Editing an antibody Fv against a bacterial TrfB transcriptional repressor protein domain-containing protein

Target sequence: MTAEQYDALVKLMRGSPDSAGNLAARRVLVDGVSKAEAGRETGASRSTVHLTVKRYIEGYELMKKVFSS

Starting Fv, with the heavy chain (HC) and light chain (LC) each numbered sequentially: VH: EVQLVQSGAEVKKPGASVKVSCKASGYTFTDYYMHWVRQAPGQGLEWIGYIDPDDGDTTYARKFQGRVTMTADTSTSTVYMELSSLRSEDTAVYYCARTVTQLPGDLAYWGQGTLVTVSS VL: DVQVTQSPSSLSASVGDRVTITCRSSQSSPRLKLFITISWYLHKPGKAPQLLIYEDSNRASGVPDRFSGSGSGTDFTLTISSLQPEDFATYYCQQNLGGILTFGQGTKVEIK

A model of the two together, with the target as the first chain:
């Protein structure tokens, strides 16, 4: 996922781009950092990192599914 | 090193079910999606679906919806794929494969394959 | 359902040849095709497939630089700049659309 794609997805889903969860998810989805390392960098809990990453993956996949049908 | 070791070959009759295992090592099991892909004799690769081992969430190809179940056991770092109502056209080599990144897709590491033979 | 078509279905080549394989997605949605990525795999009988290229143009770890991927939207290309003896295999492209994977039918590269 590109930085531009991630940032657009956060806006469309009304996420908080400066939250610890969103900063961690950006590191995972854009920069390929592990969920554990992203949590250490940002102070986000393991569950917060997982749920935030999953939120934006699912939003991305839902958008594709809607437009492909 | 990343390794995916699958269960051994199986012979089944039509109408039966098969459950193939895939034991992962060399990485954090819950960080990466696991996919299943098969190849029937003389055919190309066919995607079956994936599982997120962190929460057990699954996505299946439309063709397999209703016949396939994927599960993950984090205590053993093992993913399972069960295919029910077997037919002769389900004869194939079944592979588990782990993603390159933590996104769902693109398959860097593959198991050795499990031959499933469905014959009357 | 989206189809992924490779061209050619087979080819014959000599060691040292430049080989080009194309991959086309039937996805026509202007918005969704922005999210399509293509991976390329090498497959030899009796072995698991090997990832060569992911996300259109990234070489997988350990893959020689004679392999390159290019393209965008719905049209993608794998290029082998100088074919080696170990490169005779069947090649698959694979569309990735949000984790939904679709394989092409394969391209068999044979020795001339």
């Amino acid at each position: 996922m590109t930085a531009e794609q991630y940032d657009a997805l956060v806006k469309l889903m009304r996420g908080s781009p400066d939250s610890a969860g969103n900063l961690a998810a950006r590191r995972v989805l854009v920069d390929g950092v592990s969920k554990a390392e992203a949590g250490r960098e940002t102070g986000a809990s393991r569950s917060t990192v997982h749920l935030t990453v999953k939120r934006y993956i699912e939003g991305y996949e839902l958008m594709k599914k809607v437009f492909s049908s | 090193e990343v390794q995916l070791v699958q269960s051994g070959a199986e012979v089944k009759k039509p109408g039966a079910s098969v459950k193939v295992s895939c034991k992962a090592s060399g990485y954090t099991f819950t960080d990466y999606y696991m996919h299943w892909v098969r190849q029937a004799p003389g055919q190309g690769l066919e995607w079956i679906g994936y599982i997120d081992p962190d929460d057990g969430d699954t996505t299946y190809a439309r063709k397999f919806q209703g016949r396939v179940t994927m599960t993950a056991d984090t205590s053993t770092s093992t993913v399972y794929m069960e295919l029910s109502s077997l037919r002769s056209e389900d004869t194939a080599v079944y592979y588990c494969a782990r993603t390159v990144t933590q996104l769902p897709g693109d398959l860097a590491y593959w198991g050795q394959g499990t031959l499933v033979t469905v014959s009357s | 359902d989206v189809q992924v078509t490779q061209s050619p279905s087979s080819l014959s080549a000599s060691v040292g040849d430049r080989v080009t394989i194309t991959c086309r997605s039937s996805q026509s949605s202007p918005r969704l095709k922005l999210f399509i990525t293509i991976s390329w795999y090498l497959h030899k009988p009796g072995k698991a497939p090997q990832l060569l290229i992911y996300e259109d143009s990234n070489r997988a770890s350990g893959v020689p630089d004679r392999f390159s991927g290019s393209g965008s939207g719905t049209d993608f290309t794998l290029t082998i700049s100088s074919l080696q003896p170990e490169d005779f295999a069947t090649y698959y492209c694979q569309q990735n659309l949000g984790g939904i994977l679709t394989f092409g039918q394969g391209t068999k590269v044979e020795i001339k």

All structures and binding outcomes were computed predictions, and none was tested by experiment.

1. HC Asp57→Arg in CDR-H2 and LC Phe35→Leu in CDR-L1 gave a poorer predicted binder than the starting design, which remained the template, or best design so far. HC Asp57 had formed a salt bridge with target Lys54 while lying near the like-charged target Glu58, so arginine may have traded one repulsion for another. LC Phe35 had rested against target Tyr60 and Met63, with a backbone hydrogen bond to the tyrosine. The variant could not be placed reliably, leaving its new contacts unknown.

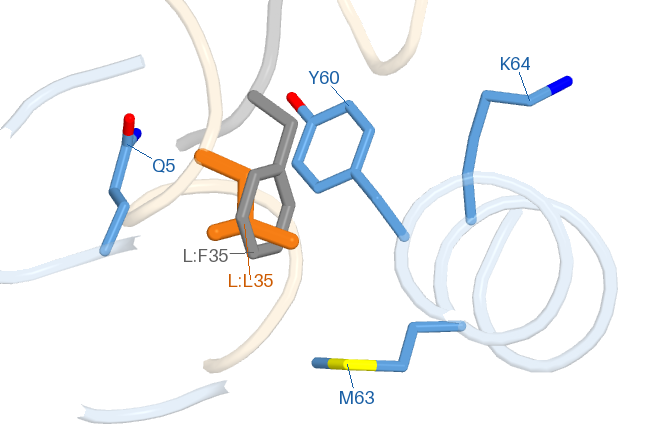
LC Phe35→Leu, with the old side chain in gray, the new one in orange, and target Gln5, Tyr60, Met63 and Lys64 in blue. Each close-up shows one of several predicted models, with close polar atoms joined by dashes; only those that persist from model to model count as bonds in the text.

2. LC Ser29→Pro in CDR-L1 and LC Gly98→Phe in CDR-L3 reduced predicted binding. LC Ser29 had only grazed target Phe67, and LC Gly98 had lightly touched target Tyr60, Glu61 and Lys64. Proline restricts the backbone, and phenylalanine needs far more room than glycine, so either might have distorted its loop. No dependable structure emerged to settle this, and both edits were dropped.

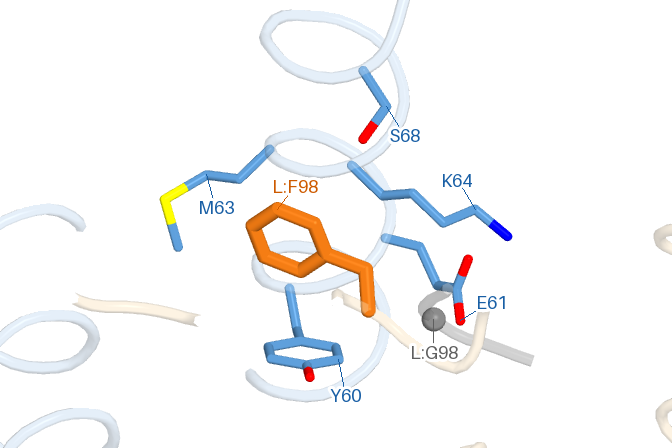
LC Gly98→Phe beside target Tyr60, Glu61, Met63, Lys64 and Ser68.

3. With HC Asp54→Leu in CDR-H2 and LC Leu97→Tyr in CDR-L3, the modelled interaction got weaker, and the template was kept. HC Asp54 had made salt bridges with target Lys35 and Arg46 and a hydrogen bond with target His50, none of which a leucine side chain can supply. That loss was a plausible cause. However, the variant's placement was uncertain, and tyrosine could also have disturbed the packing of LC Leu97 against target Lys64.

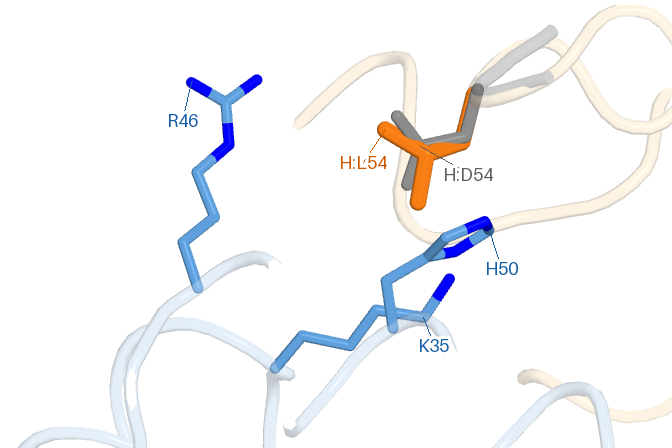
HC Asp54→Leu among target Lys35, Arg46 and His50.

4. HC Tyr33→Met in CDR-H1, HC Asp55→Gly in CDR-H2 and LC Leu34→Asn in CDR-L1 together reduced predicted binding and were discarded. HC Tyr33 had lain against target Ile57, whereas LC Leu34 had scarcely reached target Gln5. Glycine removed the carboxylate through which HC Asp55 had hydrogen-bonded to target His50 and paired with target Lys54. With simultaneous edits and no trustworthy model of the complex, the loss could not be assigned to one position.

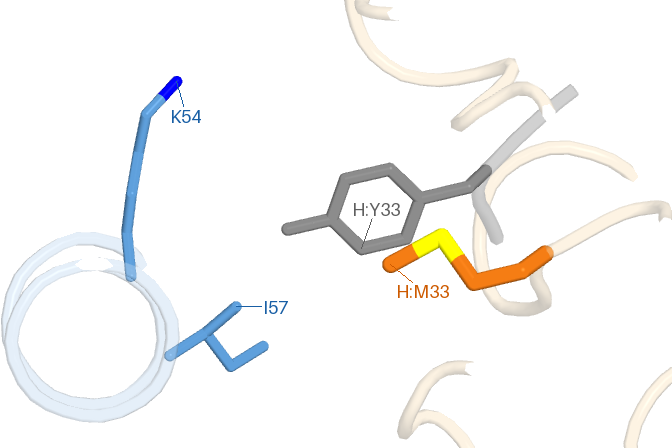
HC Tyr33→Met next to target Lys54 and Ile57.

5. HC Asp31→Tyr in CDR-H1, combined with HC Asp57→Asn, made a poorer predicted binder than the template. HC Asp31 had sat against target Lys35, where an aromatic ring may have fitted less well. Asparagine preserved the size of HC Asp57 but lacked its charge, suggesting that attraction to target Lys54 mattered. The new contacts could not be established, and neither edit was kept.

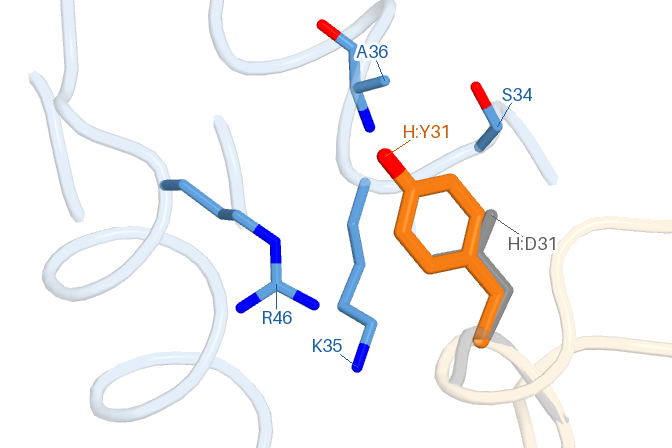
HC Asp31→Tyr, overlaid on the template's pose, with target Ser34, Lys35, Ala36 and Arg46.

6. HC Asp57→Trp, HC Gln102→His in CDR-H3 and LC Phe35→Tyr weakened the modelled interaction, so the template stood. HC Gln102 had nestled against target Val28 and Ser34 and hydrogen-bonded to the backbone of target Val33 and Lys35, a geometry that a rigid ring might not reproduce. Tryptophan gave up the charge facing target Lys54, and tyrosine added a hydroxyl to the ring beside target Tyr60. No clear binding mode was found to separate these effects.

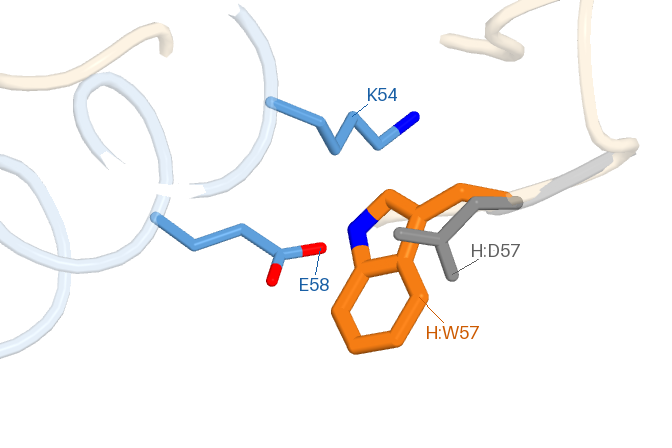
HC Asp57→Trp, overlaid on the template's pose, with target Lys54 and Glu58.

7. Pairing LC Leu34→Ala with LC Gly98→Phe reduced predicted binding, and both were set aside. The original residues had made only glancing contact with the target, so lost contacts explained little, and the variant had no well-defined position. LC Phe98 had now accompanied a decline alongside different partner edits, which cast suspicion on it.

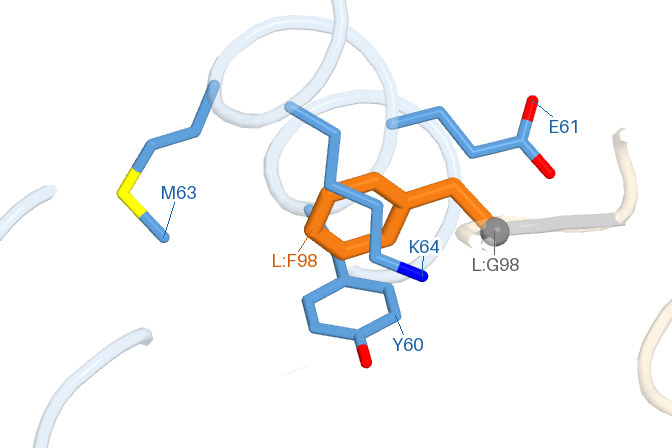
LC Gly98→Phe, overlaid on the template's pose, with target Tyr60, Glu61, Met63 and Lys64.

8. HC Thr30→Ser in CDR-H1 and LC Gly98→Leu produced a poorer predicted binder and were not retained. HC Thr30 had hydrogen-bonded to target Arg46 and, through its backbone, to target Lys35. Serine could in principle do the same, although the model was too uncertain to show it. Taken with trials 2 and 7, the result suggested that LC position 98 needed the smallness or backbone freedom of glycine.

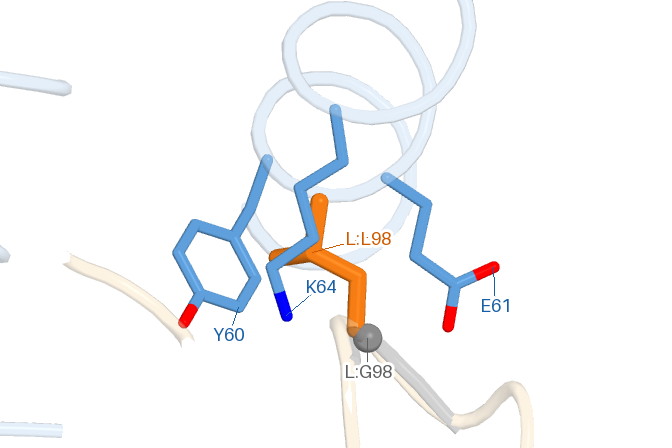
LC Gly98→Leu, overlaid on the template's pose, with target Tyr60, Glu61 and Lys64.

9. LC Leu32→Val in CDR-L1 left predicted binding essentially unchanged. Leucine had leaned on target Lys64, Phe67 and Ser68, and the shorter valine still reached the phenylalanine and serine. Contact with the lysine from this position therefore seemed dispensable. The template kept its leucine.

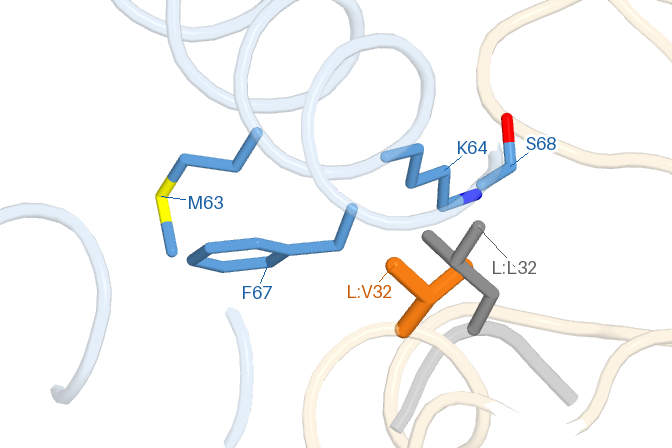
LC Leu32→Val beside target Met63, Lys64, Phe67 and Ser68.

10. After LC Gln27→Asp and LC Phe35→Asp, both in CDR-L1, the modelled interaction was about as strong as before. LC Asp27 lost the glutamine's faint contact with target Ser68. LC Asp35 gave up the contacts with target Tyr60 and Met63 and merely brushed target Lys64 and Ser68. The aromatic ring thus appeared inessential in this setting, which pointed toward the HC edits as the likelier problem in trials 1 and 6. The template stayed the same.

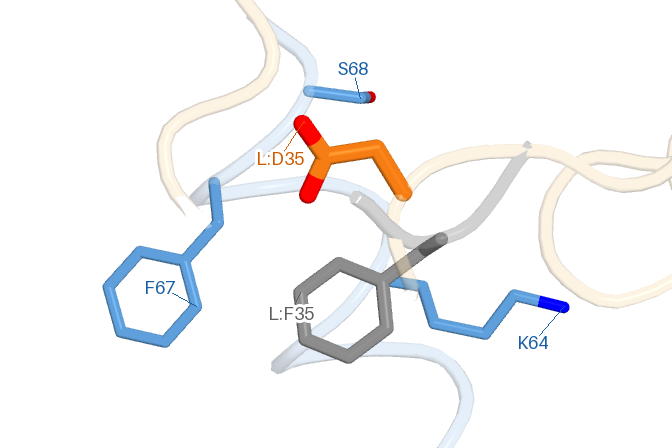
LC Phe35→Asp, with the template overlaid on the new pose, near target Lys64, Phe67 and Ser68.

11. LC Asn96→His and LC Leu97→Gln, both in CDR-L3, improved predicted binding. LC Asn96 had made no lasting contact, whereas histidine hydrogen-bonded to target Glu61 and Lys64. LC Gln97 exchanged the leucine's packing on target Lys64 for packing on target Lys65, and hydrogen-bonded to that residue's backbone and to target Ser68. Hydrogen bonds also appeared between HC Gln102 and the target Gly32 backbone, and between the LC Gly99 backbone and target Glu61. Closer engagement of this charged helix probably explained the gain, and the pair entered the template.

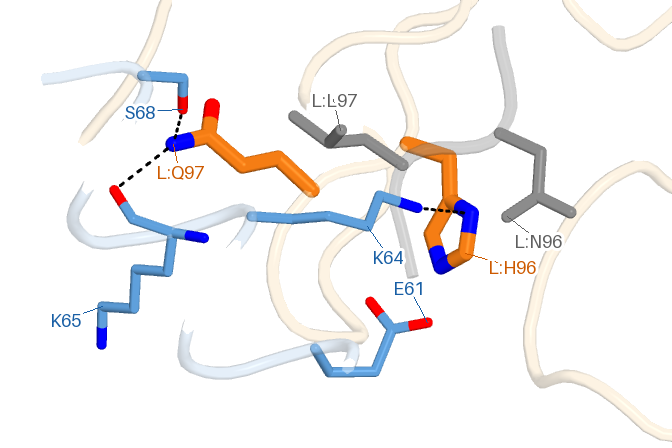
LC Asn96→His and LC Leu97→Gln with target Glu61, Lys64, Lys65 and Ser68.

12. HC Asp55→His and HC Asp57→Phe made a far poorer predicted binder than the new template and were rejected. Both aspartates had formed salt bridges with target Lys54, and HC Asp55 had also packed against and hydrogen-bonded to target His50. The variant could not be positioned with confidence. Stripping negative charge from around the lysine was the likely cause, consistent with every earlier trial that replaced either aspartate.

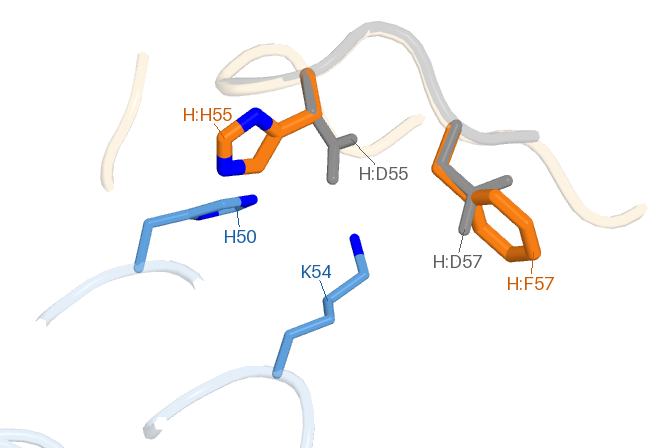
HC Asp55→His and HC Asp57→Phe, overlaid on the template's pose, with target His50 and Lys54.

13. HC Gln102→Arg, LC His96→Phe and the reversion LC Gln97→Leu strengthened the modelled interaction. HC Arg102 preserved the hydrogen bonds to the backbone of target Gly32 and Val33, and its long side chain also lay against target Val28. LC Phe96 and LC Leu97 replaced hydrogen bonding with packing, against target Glu61 and Lys64 respectively. Elsewhere, HC Thr30 regained its hydrogen bond to target Arg46, while LC Gly99 lost its bond to target Glu61. Charged side chains have hydrocarbon stems, and covering these may have compensated for the lost bonds. No single edit could be credited, and all three were carried forward.

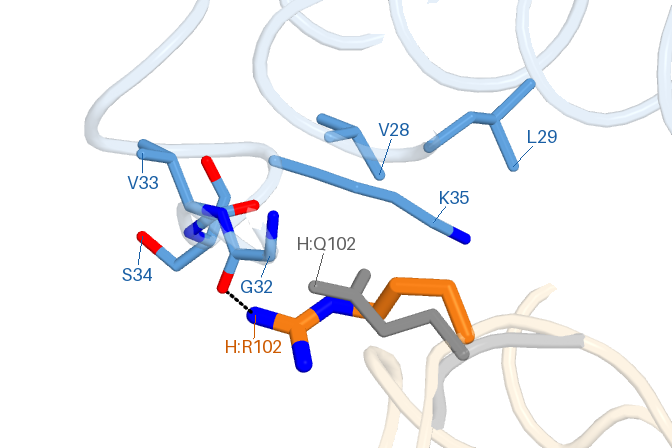
HC Gln102→Arg with target Val28, Leu29, Gly32, Val33, Ser34 and Lys35.

14. LC Gly99→Lys in CDR-L3 gave a better predicted binder. Glycine had only skimmed target Glu61, but lysine reached target Glu58 and formed a salt bridge, while HC Pro104 gained packing against target Glu61. Because target Glu58 lay near HC Asp57, the added positive charge may also have eased their repulsion without sacrificing the aspartate. The gain belonged to this edit alone, and it joined the template.

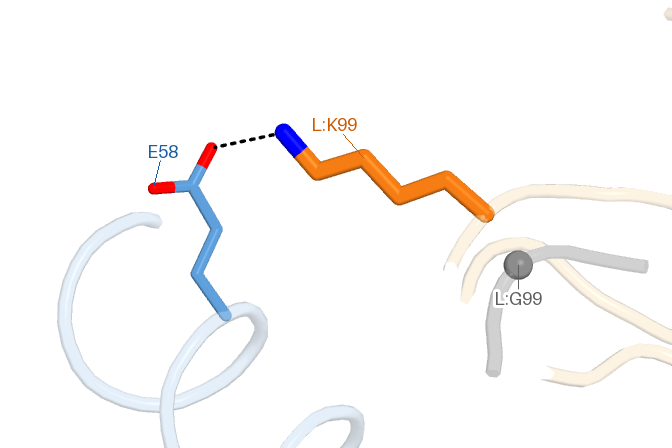
LC Gly99→Lys with target Glu58.

15. With HC Asp52→Glu in CDR-H2 and LC Phe35→Ser, predicted binding was greatly reduced, and the template was retained. HC Glu52 kept the aspartate's salt bridge to target Lys54. LC Phe35 had by now settled against target Lys64 and Phe67, and serine made no persistent contact. Since the ring had been expendable in trial 10, either it mattered more in its new setting or the longer glutamate strained CDR-H2. The contacts did not distinguish these possibilities.

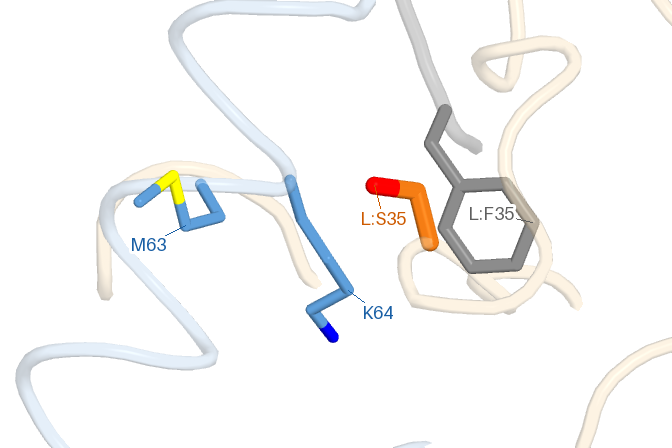
LC Phe35→Ser, with the template overlaid on the new pose, near target Met63 and Lys64.

The best design overall came from trial 14: VH: EVQLVQSGAEVKKPGASVKVSCKASGYTFTDYYMHWVRQAPGQGLEWIGYIDPDDGDTTYARKFQGRVTMTADTSTSTVYMELSSLRSEDTAVYYCARTVTRLPGDLAYWGQGTLVTVSS VL: DVQVTQSPSSLSASVGDRVTITCRSSQSSPRLKLFITISWYLHKPGKAPQLLIYEDSNRASGVPDRFSGSGSGTDFTLTISSLQPEDFATYYCQQFLGKILTFGQGTKVEIK

It differed from the start by HC Gln102→Arg, LC Asn96→Phe and LC Gly99→Lys. It was a far better predicted binder than the starting Fv, although its interface was modelled with only moderate confidence.

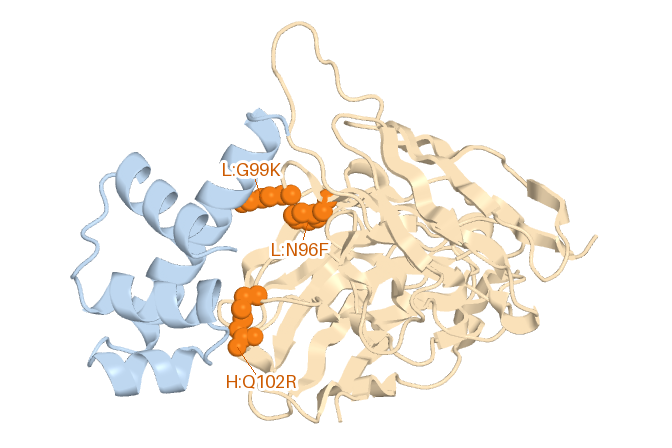
The final complex, with the target in pale blue, the binder in pale orange and side chains that differed from the start as orange spheres.

The predictions favored an acidic CDR-H2 facing the target's basic patch. HC Asp52, Asp55 and Asp57 gathered around target Lys54, while HC Asp54 engaged target Lys35, Arg46 and His50, with nearby hydrogen bonds from HC Thr30. In CDR-H3, they favored a long hydrogen-bond donor at HC position 102 for the backbone of target Gly32 and Val33. The nonpolar HC Leu103 and Pro104, never edited, covered target Ile57. On the light chain, the preferred design placed hydrophobic residues at positions 35, 96 and 97 against target Glu61, Lys64, Lys65 and Phe67, and a positive side chain at LC position 99 opposite target Glu58, the only gain traced to a single edit.

The predictions argued against replacing the CDR-H2 aspartates, putting bulk at LC Gly98, or combining a longer acid at HC position 52 with a small polar residue at LC position 35, although each of these cautions rested on edits made in combination.